# Nanobody design against a DapH/DapD/GlmU-related protein

Target, a DapH/DapD/GlmU-related protein from the Terrabacteria group: KDELIFEGYTKREPVIIEDRVWIGARCIILPGVTIGKGATVGAGAVVTKDVPPYTVVAGNPAKVVKYKLGNESQNYTQEKLKI

Starting nanobody, numbered sequentially: QVQLQESGGGSVQAGGSLTLSCAASGYTGKPYEDGWFRQAPGKENEGVAAIITPDGLITYADSVKGRFTISRDNAKDTVYLRMNSLKPEDTAIYYCASYYKRKESGRMRRYWGQGTQVTVSS

The predicted pose of the binder on its target:
């Protein structure tokens, strides 16, 4: 839920933070980034690109360091695919 | 709009091999994640393997490491699961899943295939 506002940036592009996201202290998240469901952003990370769901990202620039395979699998059922 | 279609399932004896395919249509570009999942009778859904874009990280469940290989053919928008040294406990319905970012909302949406049965007899 935490949004960062850049000083000096004149164009607004939303940061989208999906459910169950954890964001560590002192992170920078650029405009227009989507942080996918269940992701973790390590403390001090500088997030310049979208963060895939159920991943852990860290560093500057932030890179995927782990995928939480077990967390994703618990949500599937045959009936979920629609549209 | 995005549709995923699995194929390659069937019955084999223990020690055999199968390769599953999952062809995607209805979207241009690469997904953020491709994964294979399975559900055996009476068990919870289990993640089997995944490829994470853009970093190319590949993750396998411990139960399949060294036996299964996930790969992707970007030109064909198809992800594969090569399964070797199959065991009866690998019997399950196998599903592919992929995450794509929706252009209108910027939100990531997961799409699932319908599943393909794999049966490994002893």
């Amino acid at each position: 839920k935490d949004e960062l506002i850049f000083e000096g940036y004149t164009k607004r592009e939303p940061v989208i933070i999906e459910d169950r996201v954890w964001i560590g202290a002192r992170c920078i998240i650029l405009p227009g980034v989507t942080i996918g469901k269940g992701a973790t952003v390590g403390a001090g990370a500088v997030v310049t690109k979208d963060v895939p769901p159920y991943t852990v990202v860290a560093g500057n620039p932030a890179k995927v360091v782990k995928y939480k395979l077990g967390n994703e699998s618990q949500n599937y059922t045959q009936e979920k695919l629609k549209i | 709009q995005v549709q995923l279609q699995e194929s390659g399932g069937g019955s084999v004896q223990a020690g055999g091999s199968l390769t599953l395919s999952c062809a995607a249509s209805g979207y241009t570009g690469k997904p953020y994640e491709d994964g294979w999942f399975r559900q055996a009778p009476g068990k919870e859904n289990e993640g089997v393997a995944a490829i994470i874009t853009p970093d190319g990280l590949i993750t396998y469940a411990d139960s399949v490491k060294g036996r299964f290989t996930i790969s992707r053919d970007n030109a064909k928008d198809t992800v594969y699961l090569r399964m070797n040294s199959l065991k009866p406990e690998d019997t399950a319905i196998y599903y592919c899943a992929s995450y794509y970012k929706r252009k209108e909302s910027g939100r990531m949406r997961r799409y699932w295939g319908q599943g393909t049965q794999v049966t490994v007899s002893s």

All structures and binding outcomes here come from computation rather than experiment.

## Round 1: Asp55→Tyr/Tyr99→Glu

Problem: What do these two nanobody swaps do to binding?

Solution: The variant is expected to be a much weaker binder and has no reliable pose. In the parent sequence, Asp55 (CDR2) hydrogen-bonds to the target's Val64 backbone, and Tyr99 (CDR3) to the target's Glu72. Glu99 might repel Glu72, but either swap could be responsible.

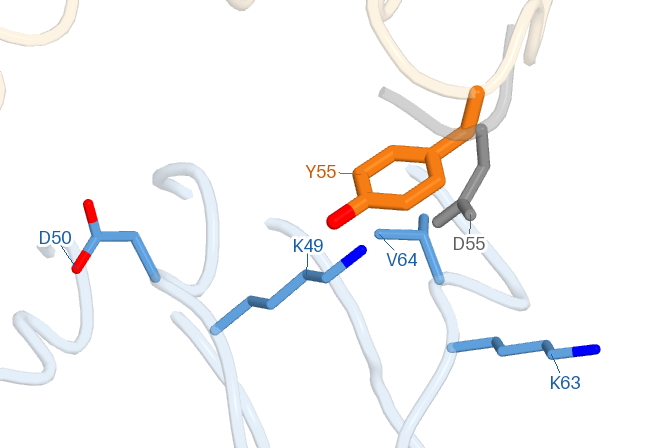
Asp55→Tyr, overlaid on the earlier pose near target Lys63 and Val64, with the old side chain gray, the new orange and target residues blue. Each close-up shows one of several predicted models, with close polar atoms joined by dashes; the text goes by what most predictions agree on, which may be fewer bonds.

## Round 2: Arg107→Tyr

Problem: How does a ring compare with a charge in CDR3?

Solution: Predicted binding is about unchanged, so the parent sequence stays. Arg107's salt bridge to target Glu18 gives way to tyrosine resting against Glu18 and Ile16, perhaps an even trade.

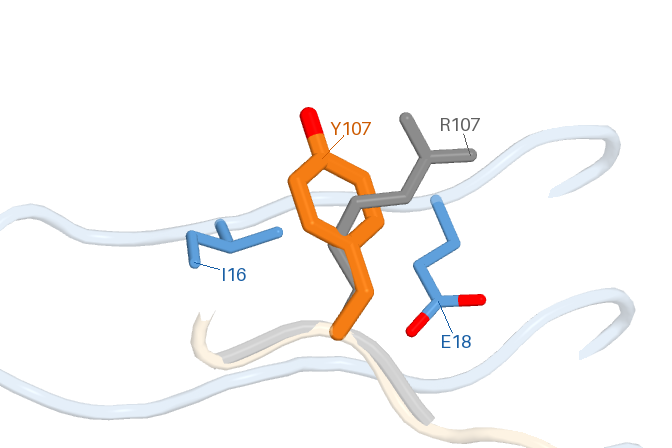
Arg107→Tyr beside target Ile16 and Glu18.

## Round 3: Thr53→Val/Asp55→Phe

Problem: What follows from a more hydrophobic CDR2?

Solution: A weaker binder is expected. Thr53 only grazes target Pro52, and phenylalanine cannot supply Asp55's side-chain hydrogen bond. The variant's placement is uncertain, leaving the cause open.

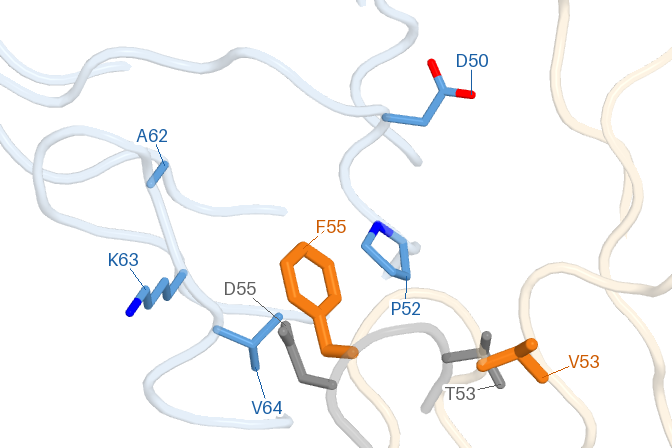
Thr53→Val/Asp55→Phe near target Pro52 and Val64.

## Round 4: Leu57→Ile

Problem: Does side-chain branching matter at this CDR2 position?

Solution: The swap is expected to give a weaker binder. Leu57 lies against target Lys66 and Tyr67, whereas isoleucine meets Val64. Binder Glu33 also loses target Pro52 and Pro53, and binder Ile52 loses Val64, suggesting that the new shape shifts the fit.

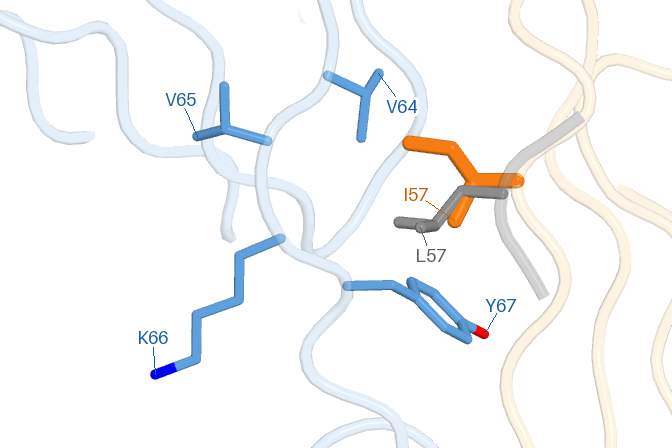
Leu57→Ile with target Val64, Lys66 and Tyr67.

## Round 5: Asp55→Phe/Met108→Phe

Problem: How does the nanobody fare with phenylalanine in both CDR2 and CDR3?

Solution: It is expected to be a stronger binder and becomes the parent sequence. Phe55 gives up the hydrogen bond to target Val64 but covers Val64 and Pro52. Phe108 keeps methionine's backbone hydrogen bond to target Glu18 and its contacts with Thr34, Pro52 and Pro53, leaving Asp50 and reaching Gly36 and Val51.

Burying these largely nonpolar patches plausibly outweighs some lost framework contacts, though this round cannot divide the credit.

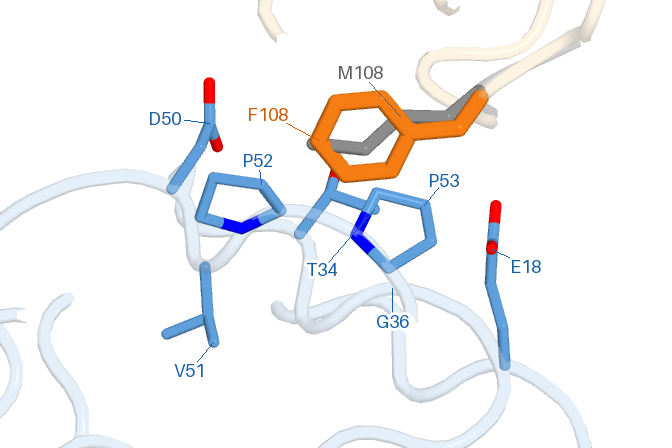
Met108→Phe among target Glu18, Thr34, Gly36, Val51, Pro52 and Pro53.

## Round 6: Tyr99→Phe/Arg107→Asn

Problem: What happens when CDR3 sheds a hydroxyl and a charge?

Solution: Expect a much weaker binder, with no dependable pose. Phenylalanine cannot make Tyr99's hydrogen bond to target Glu72, and the shorter asparagine may miss target Ile16, which Arg107 now touches. Either could matter.

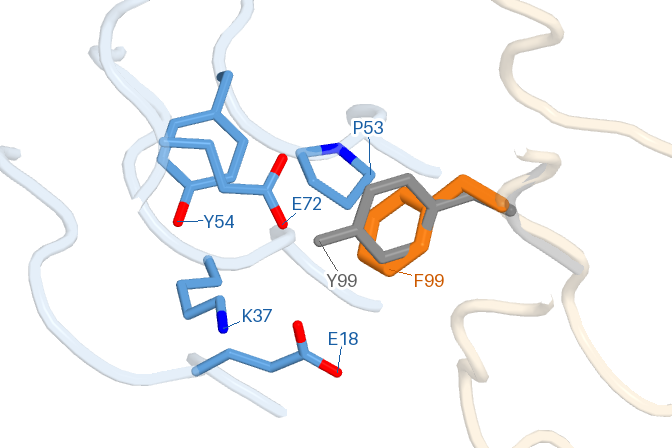
Tyr99→Phe, overlaid on the earlier pose near target Pro53 and Glu72.

## Round 7: Ile52→Leu

Problem: What does moving a methyl branch in CDR2 do?

Solution: This design is expected to be a stronger binder and takes over as the parent sequence. Ile52 touches target Pro52 and Tyr67; leucine keeps only Tyr67, while framework Phe37 picks up target Ser73. These contacts do not clearly explain the gain.

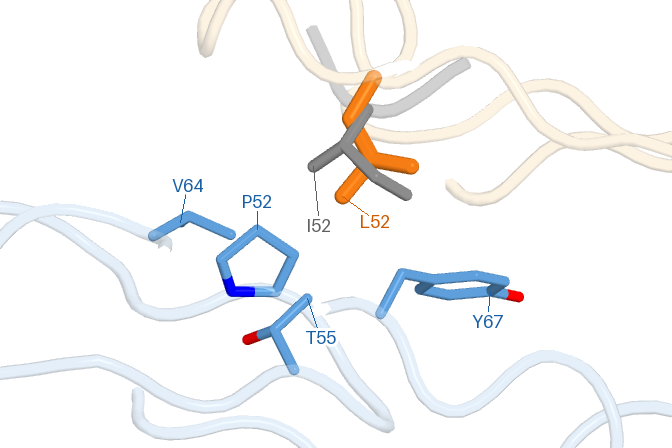
Ile52→Leu near target Pro52 and Tyr67.

## Round 8: Tyr32→Ile/Phe55→Asn

Problem: What comes of replacing rings in CDR1 and CDR2?

Solution: The pair is expected to make a weaker binder. Ile32 keeps tyrosine's contact with target Pro52 but loses its hydrogen bond to Asp50. Polar Asn55 just brushes target Val64, where phenylalanine covers both Val64 and Pro52. This round alone cannot separate the two losses.

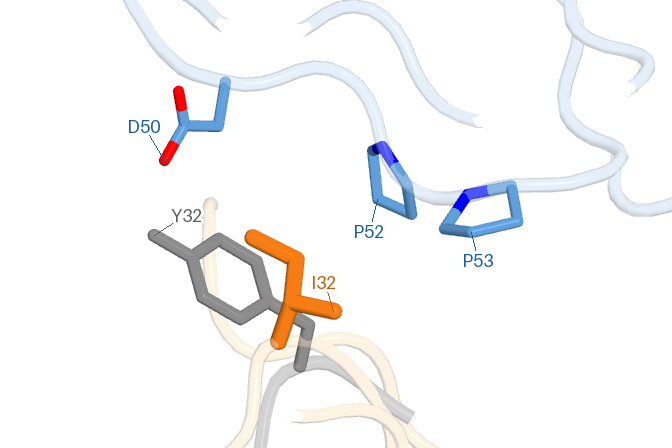
Tyr32→Ile near target Asp50, Pro52 and Pro53.

## Round 9: Phe108→Val

Problem: How does a small hydrophobic residue serve here?

Solution: A much weaker binder is predicted, and its position on the target is unclear. Valine is probably too short to span the target surface that Phe108 covers, from Glu18 and Thr34 to Pro53.

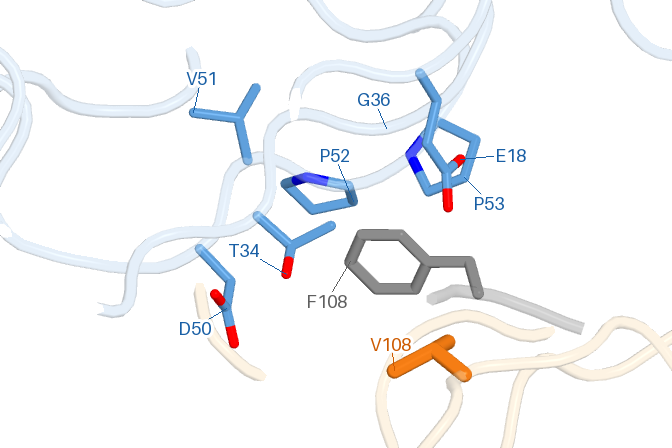
Phe108→Val, overlaid on the earlier pose near target Glu18, Thr34 and Pro53.

## Round 10: Phe108→Met

Problem: What if the original methionine returns?

Solution: The reversal is expected to yield a much weaker binder. Methionine retains the backbone hydrogen bond to target Glu18 and touches Thr34 and Asp50, but loses Gly36, Val51, Pro52 and Pro53. With this swap isolated, the broad, rigid ring appears important to the current fit.

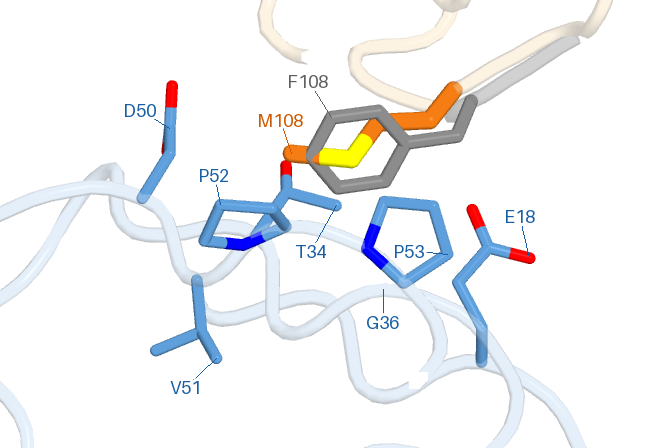
Phe108→Met with target Thr34, Asp50, Pro52 and Pro53.

## Round 11: Tyr32→Gln

Problem: How does a flexible polar residue compare with tyrosine in CDR1?

Solution: Glutamine is expected to make this a weaker binder. It loses Tyr32's hydrogen bond to target Asp50 and hardly reaches Pro52, so nothing seems to replace the ring's contacts.

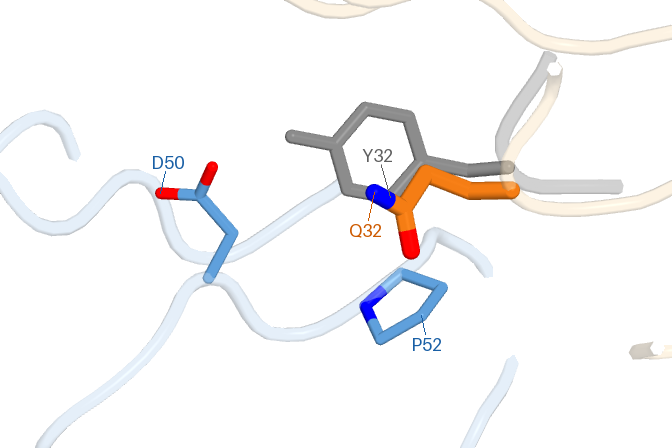
Tyr32→Gln beside target Asp50 and Pro52.

## Round 12: Ser105→Leu/Arg110→Lys

Problem: What do added bulk and a different positive group do in CDR3?

Solution: The expected result is a much weaker binder that cannot be placed reliably. Ser105 skims target Ile16, and Arg110 forms a salt bridge with target Glu72. Leucine may crowd the loop, or lysine may pair less well; the effects are not separable.

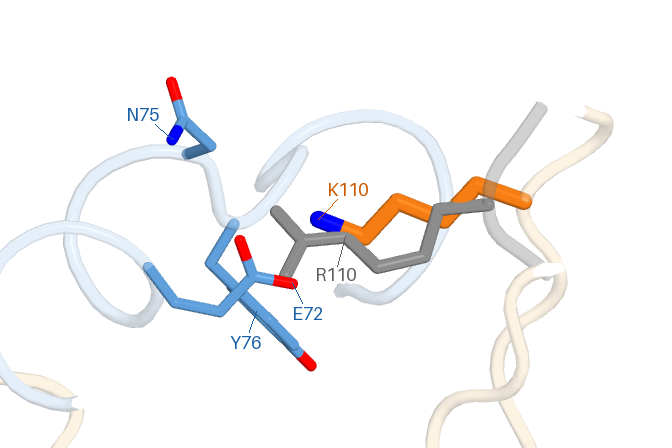
Arg110→Lys, overlaid on the earlier pose near target Glu72, Asn75 and Tyr76.

## Round 13: Tyr99→Ile

Problem: How does an aliphatic side chain do at position 99?

Solution: This variant is expected to be a much weaker binder, without a trustworthy pose. Tyr99 rests against target Pro53 and, in earlier models, hydrogen-bonds to Glu72. Isolating the position suggests that tyrosine's reach, ring or hydroxyl matters.

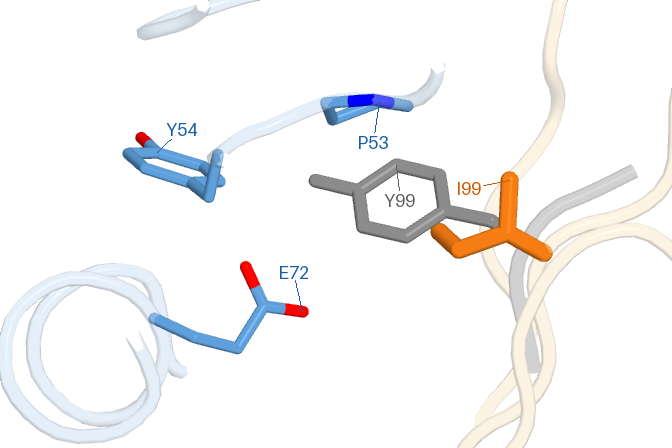
Tyr99→Ile, overlaid on the earlier pose near target Pro53 and Glu72.

## Round 14: Arg107→Tyr/Phe108→Tyr

Problem: What is the effect of neighboring tyrosines in CDR3?

Solution: The prediction is a much weaker binder with an unsettled pose. Arg107 touches target Ile16, while Phe108 lies over Gly36, Val51 and the two prolines. Since Tyr107 is neutral in round 2, a poorly accommodated hydroxyl at 108 is the likelier cause, though the parent sequence has since changed.

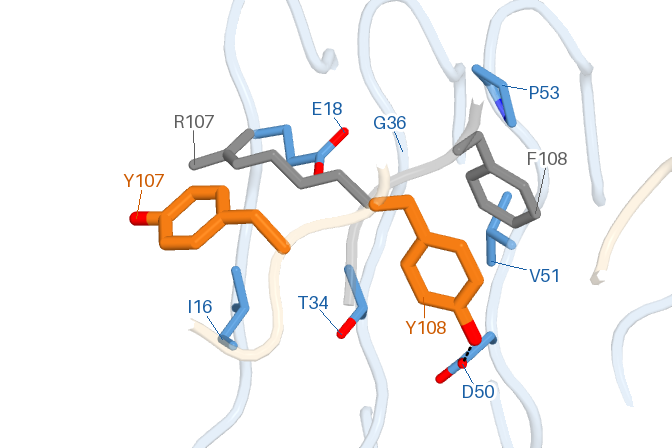
Arg107→Tyr/Phe108→Tyr near target Ile16, Glu18, Gly36 and Val51.

## Round 15: Tyr32→Ile

Problem: What does this CDR1 swap do on its own?

Solution: A stronger binder is expected, and it becomes the parent sequence. Isoleucine gives up the hydrogen bond to target Asp50 but, unlike glutamine, stays against Pro52. Binder Pro54 gains a backbone hydrogen bond to target Lys49 and contact with Asp50, and binder Phe55 reaches target Val57.

A compact hydrophobic residue may let CDR2 settle closer. The result also points to Phe55→Asn as the liability in round 8.

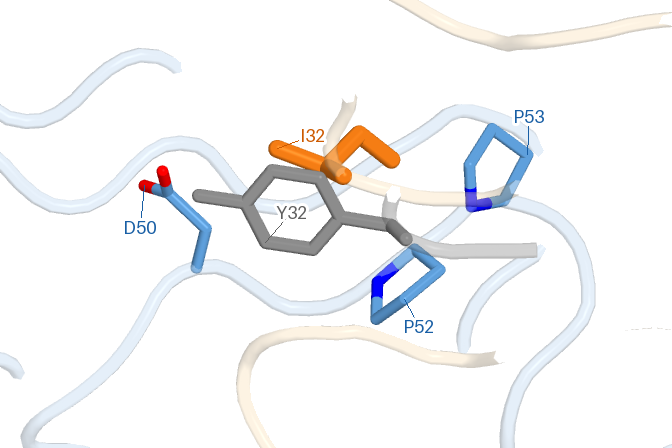
Tyr32→Ile with target Asp50, Pro52 and Pro53.

## Round 16: Phe55→Ile/Tyr99→His

Problem: How do smaller side chains fare at these two positions?

Solution: Together they are expected to produce a much weaker binder. Of Phe55's target partners (Val51, Pro52, Val57, Lys63 and Val64), isoleucine keeps only Val64. His99 still touches target Pro53 but hydrogen-bonds to Tyr76 instead of Glu72. Binder Pro54 also loses its new contacts, and neither swap can be singled out.

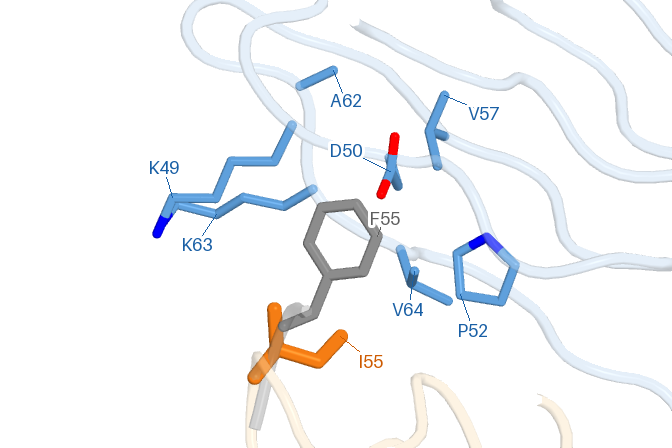
Phe55→Ile near target Pro52, Val57, Lys63 and Val64.

## The final design

The best design, from round 15, carries Tyr32→Ile/Ile52→Leu/Asp55→Phe/Met108→Phe. It is expected to be a much stronger binder than the starting nanobody, and its interface is modelled with confidence.

Final sequence: QVQLQESGGGSVQAGGSLTLSCAASGYTGKPIEDGWFRQAPGKENEGVAAILTPFGLITYADSVKGRFTISRDNAKDTVYLRMNSLKPEDTAIYYCASYYKRKESGRFRRYWGQGTQVTVSS

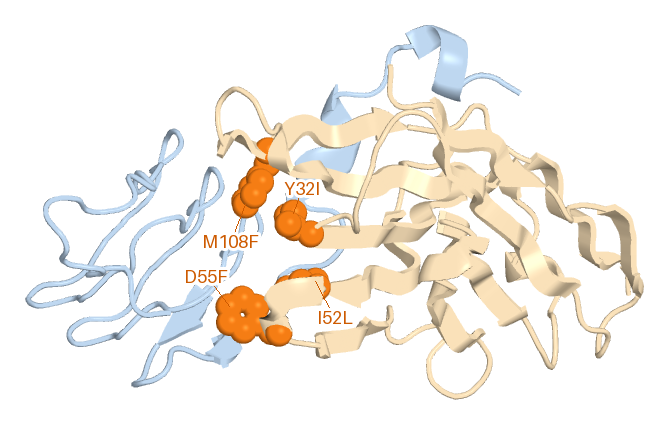
The final complex, with the target pale blue, the binder pale orange and side chains that differ from the start as orange spheres.

## What this target wants

The predictions favor nonpolar coverage around the target's Pro52 and Pro53, led by three binder rings. Phe108 spans target Glu18, Thr34, Gly36 and Pro53. Phe55 covers the patch from target Pro52 to Val57 and Val64. Tyr99 meets target Pro53 and hydrogen-bonds to Glu72.

Around these, they favor compact hydrophobic residues: Ile32 against target Pro52, Leu52 against Pro52 and Tyr67, and Leu57 beside Val64. Polar contacts persist too, with binder Lys101 pairing with target Asp50 and binder Glu33 hydrogen-bonding to target Tyr67. Position 107 accepts arginine or tyrosine, at least in the starting design.

The predictions argue against valine or methionine at binder position 108, isoleucine at 57 or 99, glutamine at 32 and asparagine at 55. Tyrosine at 108, lysine at 110 and the other replacements of Tyr99 also warrant caution, although they appear only in paired swaps.